The target is cystatin-C from Paralichthys olivaceus.

Target sequence: NLVGAPRDINISEAQDALDFAVAKHNSGTNDMFLRQVAEVVRVQRQVVSGNKYIITVKMAKTPCRKDRVVNEVCEIHKDPALAQPYECTFSVWSRPWIPDLQLVGEKC

Starting nanobody, numbered sequentially along the chain: QLQLVESGGGLVQAGGSLRLSCTASGSTYNAGWFRQGPGKEREFVAYIEWSDGSTYYADSVKGRFTISRDNAKNTLYLQMNSLKSEDTAVYYCAALARDPNFRTVWGKGTRVTVSS

Here is the predicted structure of the unmutated complex.
């Protein structure tokens, strides 16, 4: 068994994993408004069968609706009462022999 | 919709070389080459990570095949050297689309035949 310990990495090495996790997160929320990353807290990579990216971010609400085509920049609410920030940790599994990404953990 | 078109396949003598190309209609995240030989399941050949350009190879091709990418041309390459008869297969490119659904798209494949 050769599972390695998680190591801290730069978000640039895991941006595709974060983008994937955020898209999955948004499709699972109960309201009509998109959330976006307000802050990247920690990014780790763990060597398993492939790579597991463990990404902790602060998410917040935007005024943008999930069901609308938007031609404008979608920014997080400036009013903290509307933004309602919260912390999430996503685990995304990437295997070189399978081109897909898989969300294997989501703790908000 | 993202589309992938492979080219460069053909008939080659053992020990020879070919370069496969896969041109994408748009930008992608991770991308790779897969192959399916006669009577076999599709298997991984080579893969390149979008984030840092890291490359991965199946043990059977390591040292002989090289994957690379030209982002300006939306093109993925596979340089195949020291070809063996067991490399005979239909070669497919696959890529993770840069869209909200994160779908894997496959090309139609290009045939490579290595003769003894």

All structures and binding effects described here are predicted by computation, and none is measured in an experiment.

## Step 1: Y29F and S54T

Q: Our template, the best design so far, begins as the starting nanobody. What happens when Y29F removes a hydroxyl and S54T adds a methyl group?

A: Predicted binding is weaker, so the template stays. Neither version can be placed on the target with confidence, which leaves no reliable contacts to explain the difference.

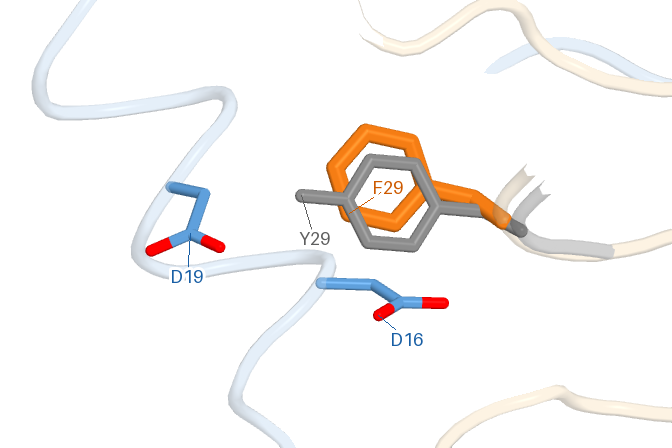
Y29F near target D16 and D19, with the old side chain in gray, the new one in orange and target residues in blue. Throughout, dashed lines are the polar contacts of just the one model drawn; the text goes by what most predictions agree on, which may be fewer bonds.

## Step 2: D52Y

Q: What does D52Y do by replacing a short acid with a neutral aromatic ring?

A: It is predicted to boost binding greatly and joins the template. The binder now adopts a credible pose, with Y52 against S12 and E13 in a target helix. The aspartate may have been repelled by target E13.

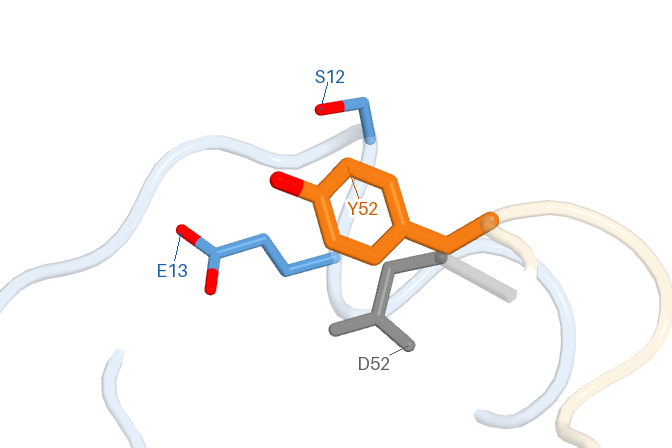
D52Y beside target S12 and E13, with the old binder laid onto the new pose.

## Step 3: W50R

Q: How does the binder respond when W50R exchanges tryptophan for positively charged arginine?

A: The mutation is expected to hurt, and W50 stays. The backbone of W50 hydrogen-bonds to target D16, whereas R50 only rests against that acid, without a salt bridge. Binder Y29 also leaves target D19, F20 and L101 for D16. New hydrogen bonds from binder N30 and Y47 to target S94 apparently do not repay these losses.

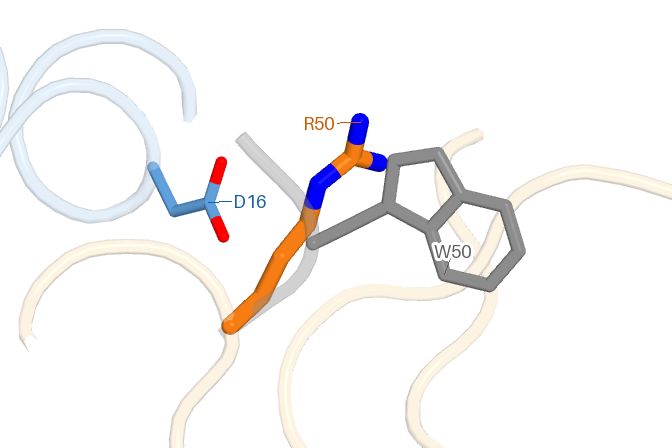
W50R beside target D16.

## Step 4: Y29L and Y47M

Q: Suppose two tyrosines give way to nonaromatic, hydrophobic side chains, Y29L and Y47M. What follows?

A: The design is predicted to bind slightly more tightly, and both mutations are kept. L29 retains the hydrophobic contacts with target F20 and L101 while touching D16 instead of D19. M47 lies against target P96, as the tyrosine does. Binder N30 gains a hydrogen bond to target S94, while binder R98 and F102 lose their packing against target D19 and S27, respectively. The small gain cannot be assigned to either mutation alone.

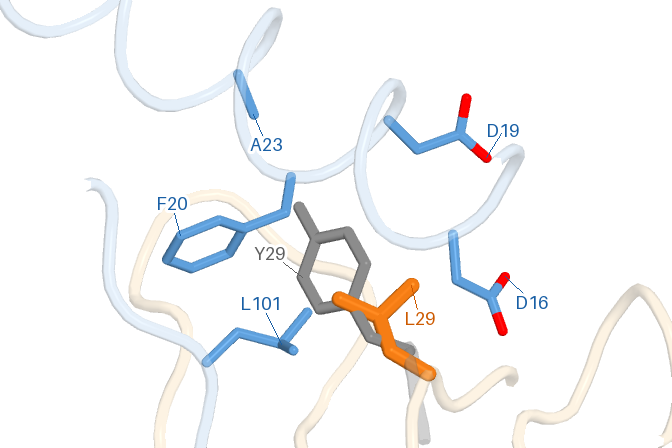
Y29L among target D16, D19, F20, A23 and L101.

## Step 5: L29M

Q: What comes of L29M, which swaps a branched side chain for a longer, more flexible one?

A: Predicted binding is essentially unchanged, so the template keeps L29. Methionine meets the same target residues, D16, F20 and L101, and adds D19. Binder N30 gains a hydrogen bond to the backbone of target D100, but binder F102 parts from target K24. Either hydrophobic shape seems acceptable here.

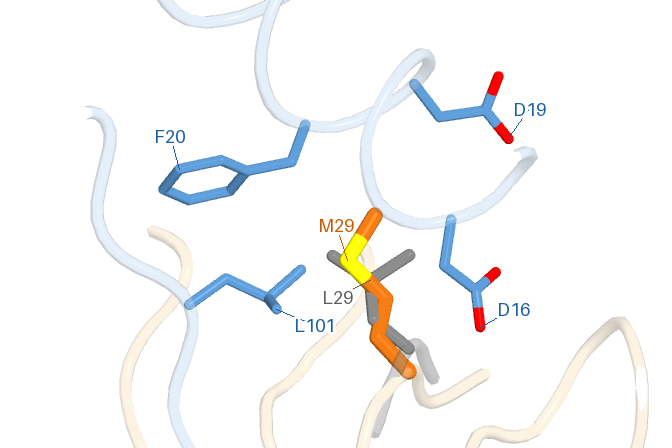
L29M with target D16, D19, F20 and L101.

## Step 6: E49R and Y52D

Q: E49R reverses a charge, and Y52D restores the original aspartate. How does the pair fare?

A: It is predicted to diminish binding sharply and is set aside. R49 preserves the hydrogen bond to target Y53 and adds a salt bridge and a backbone hydrogen bond with target E13. However, D52 loses target S12 and puts its negative charge beside E13. Binder L29 also loses target F20 and L101, and binder N30 its bond to target S94. Repulsion and lost hydrophobic contact plausibly outweigh the new salt bridge.

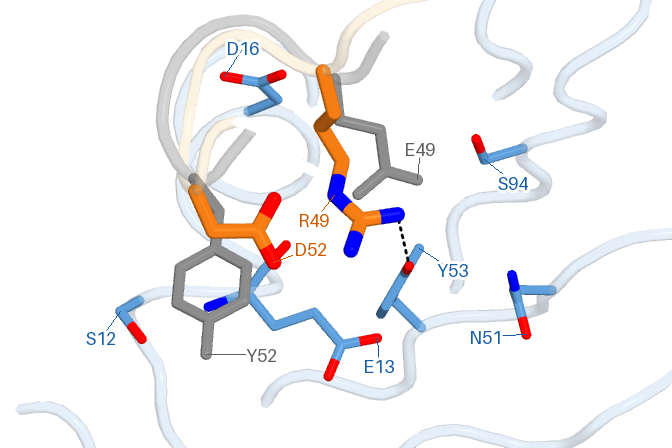
E49R and Y52D with target residues including S12, E13 and Y53.

## Step 7: N30Q and Y52D

Q: What if Y52D comes instead with N30Q, which lengthens an amide side chain by one carbon?

A: Predicted binding is far weaker, and neither mutation is kept. In the template, N30 hydrogen-bonds to target S94 and Y52 lies against target S12 and E13. The variant has no dependable pose at all. Step 2 casts suspicion on the aspartate, though glutamine may contribute.

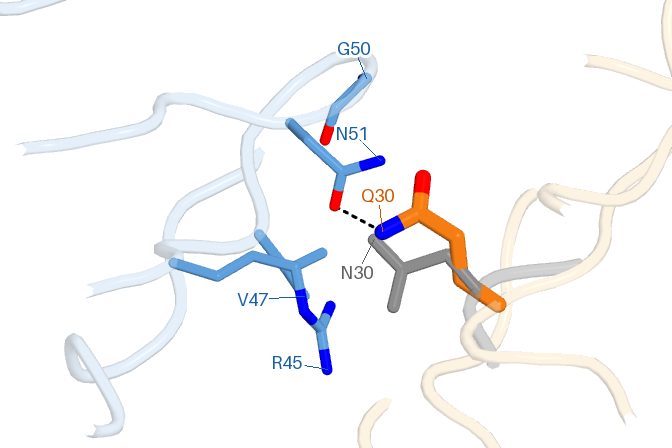
N30Q with target R45, V47, G50 and N51, the old binder overlaid on the new pose.

## Step 8: L29F and Y52D

Q: And what if Y52D is paired with L29F, putting a ring back at position 29?

A: This design is predicted to bind much more weakly, leaving the template unchanged. L29 sits against target D16, F20 and L101, but the variant's placement is too uncertain to say what F29 or D52 touches. With the aspartate present, phenylalanine cannot be judged separately.

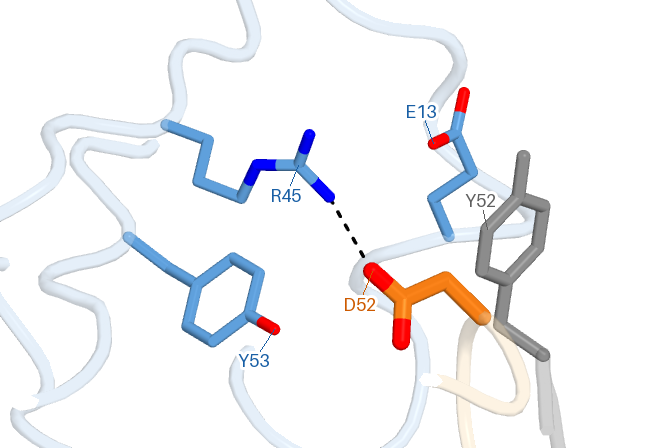
Y52D with target E13, R45 and Y53, the old binder overlaid on the new pose.

## Step 9: N30H and R103K

Q: N30H introduces an imidazole ring, and R103K exchanges one positive side chain for another. What is the effect?

A: Predicted binding is stronger, and both enter the template. In place of the asparagine's hydrogen bond to target S94, H30 presses against target D16 and L101, while binder L29 gives up L101. Neither arginine nor lysine at 103 makes lasting contact with the target. Histidine is therefore the likelier contributor, although it is not tested alone.

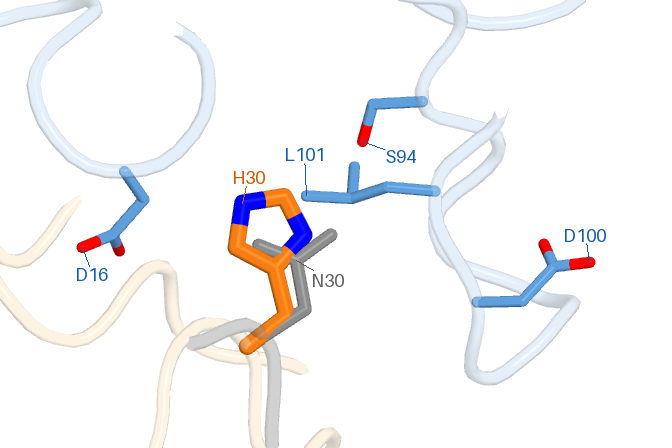
N30H among target D16, S94, D100 and L101.

## Step 10: Y52S

Q: What happens when Y52S removes the ring but keeps a hydroxyl?

A: The mutation is expected to make little difference, and Y52 stays. Serine still touches target E13 but not S12, and binder A94 loses contact with target P99. The ring appears dispensable, suggesting that the gain in step 2 owes much to removing the aspartate.

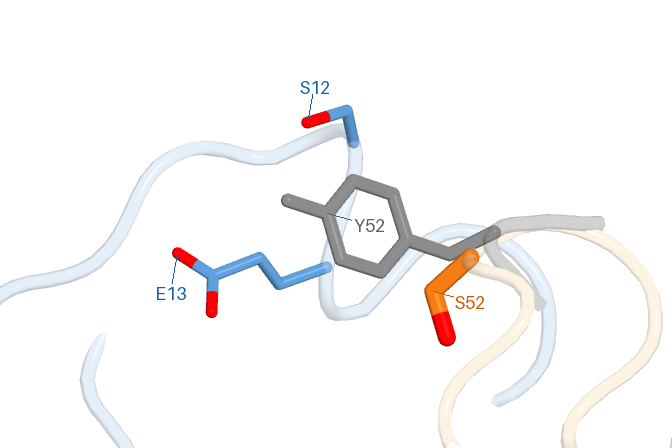
Y52S beside target S12 and E13.

## Step 11: E49L

Q: How does E49L, replacing an acid with a hydrophobic side chain of similar size, affect the design?

A: It is expected to hurt badly, so E49 remains. Glutamate hydrogen-bonds to target Y53, whereas leucine cannot and only grazes target E13, D16 and Y53. Binder L29 also loses target F20, although binder M47 and F102 pick up target P99 and D19, respectively. The site probably needs a polar partner for that tyrosine's hydroxyl.

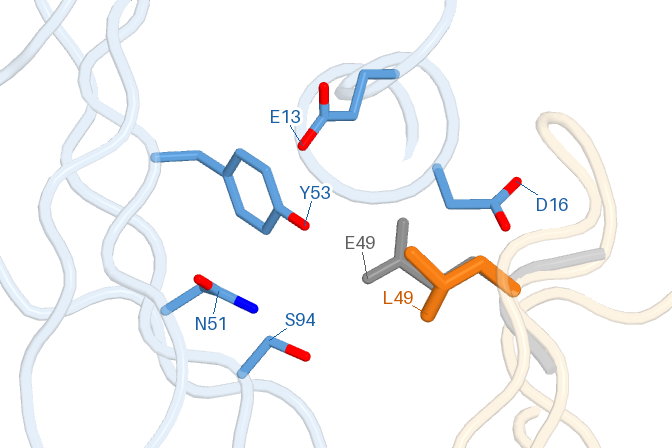
E49L with target E13, D16, N51, Y53 and S94.

## Step 12: Y52K

Q: Y52K places a positive charge near target E13. What would you expect?

A: Predicted binding is much weaker, and the template keeps tyrosine. K52 does form a salt bridge with target E13, while losing S12. Serine loses that contact harmlessly, so the contacts alone do not explain the drop. Perhaps drawing lysine's charge partly out of water costs more than the bridge returns.

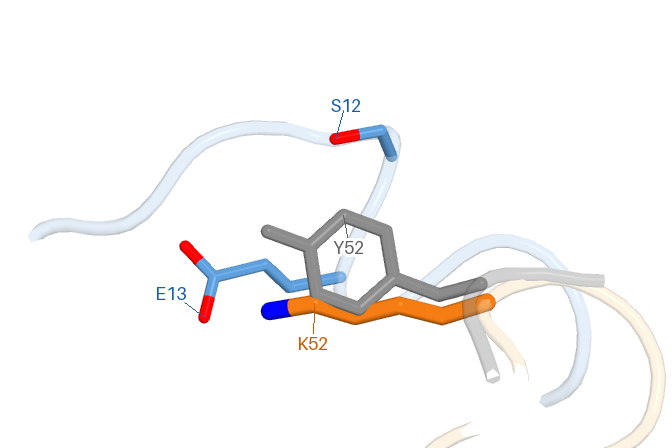
Y52K beside target S12 and E13.

## Step 13: L29F and Y52D

Q: How do L29F and Y52D behave now that the template carries H30 and K103?

A: They are again predicted to diminish binding greatly and are dropped. This time there is a pose to read: D52 leaves target S12 and E13 for a salt bridge with target R45, and F29 touches target D16 but not F20. Binder H30 shifts from target D16 toward I98, P99 and D100. The hydrogen bonds from binder E49 to target Y53 and from the binder's W50 backbone to target D16 disappear, suggesting a costly rearrangement.

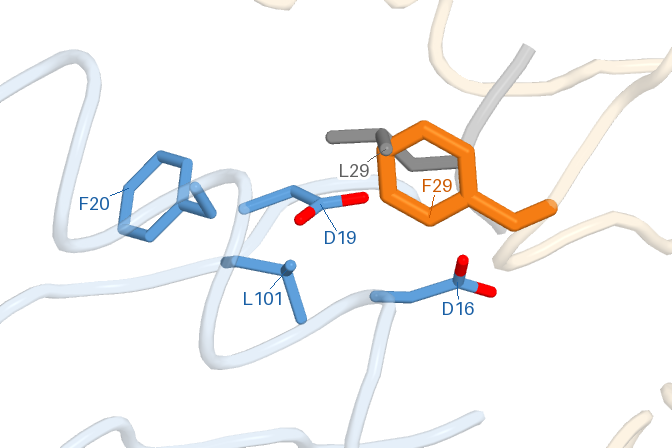
L29F with target D16, D19, F20 and L101.

## Step 14: Y52R and F102Y

Q: What results from combining Y52R, a long positive side chain, with F102Y, an added hydroxyl?

A: The variant is predicted to bind far more weakly, so the template stands. R52 loses target S12, forms a salt bridge with E13 and hydrogen-bonds to Y53, but it also approaches the target's positive R45. Y102 keeps target F20 and A23 and loses K24. Binder L29 loses target F20, while binder H30 and W50 lose their contacts with target D16. This fits a preference for a neutral residue at 52, though F102Y may share the blame.

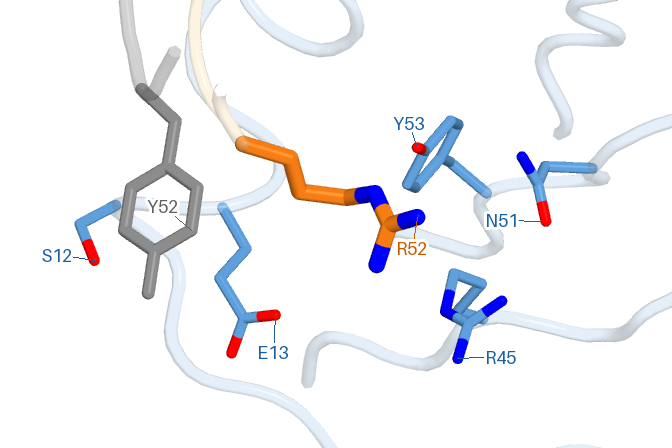
Y52R among target S12, E13, R45, N51 and Y53.

## Step 15: F102E

Q: What does F102E do by turning a hydrophobic ring into an acid?

A: It is expected to help slightly and is carried forward. F102 lies against target F20, A23 and K24, whereas E102 has no persistent partner. Binder P100 takes over A23 and K24, while binder A94 and L96 lose target P99 and D100, respectively. The binder loop may settle better against the helix, but the contacts do not clearly explain the gain.

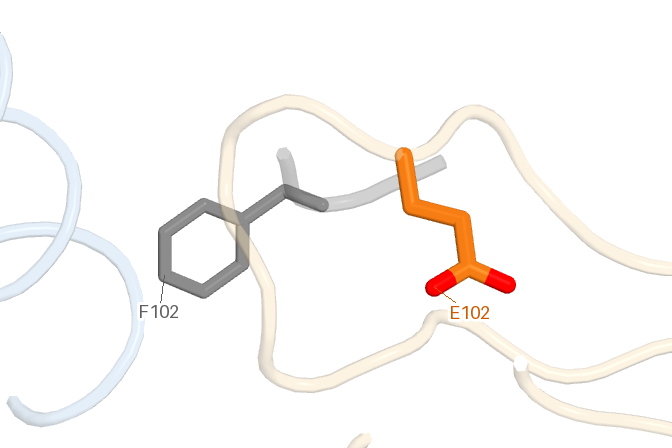
F102E, with the old binder laid onto the new pose and no target residue near enough to draw.

## What the target wants

The best design carries Y29L, N30H, Y47M, D52Y, F102E and R103K. It has a confidently modelled interface and is predicted to bind far more tightly than the starting nanobody.

Final sequence: QLQLVESGGGLVQAGGSLRLSCTASGSTLHAGWFRQGPGKEREFVAMIEWSYGSTYYADSVKGRFTISRDNAKNTLYLQMNSLKSEDTAVYYCAALARDPNEKTVWGKGTRVTVSS

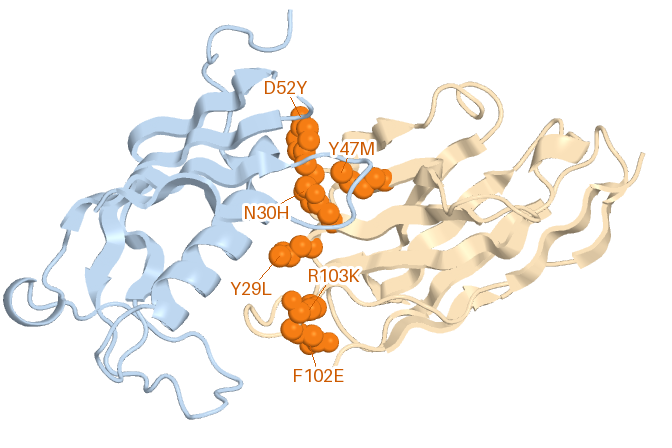
The final complex, with the target in pale blue, the binder in pale orange and side chains that differ from the start as orange spheres.

Along the target helix, the predictions favor leucine or methionine at binder position 29 against target F20, and probably histidine at 30, which in the final design touches target D16 and L101 and hydrogen-bonds to S94. Binder W50 and S51 hydrogen-bond to target D16, binder R98 pairs with target D19, and binder P100 covers target A23 and K24. On a neighboring strand, target Y53 is best served by binder E49 among the residues tried. Position 102 needs no ring.

The target loop bearing P96, W97 and P99 rests against the binder's largely hydrophobic F34, F44, M47, Y56 and W106, though only position 47 is varied here.

Most clearly, the predictions favor an uncharged residue, tyrosine or serine, at binder position 52 beside target E13. They argue against either charge there, arginine at 50 and leucine at 49, and against gaining a salt bridge at the expense of the surrounding packing and hydrogen bonds.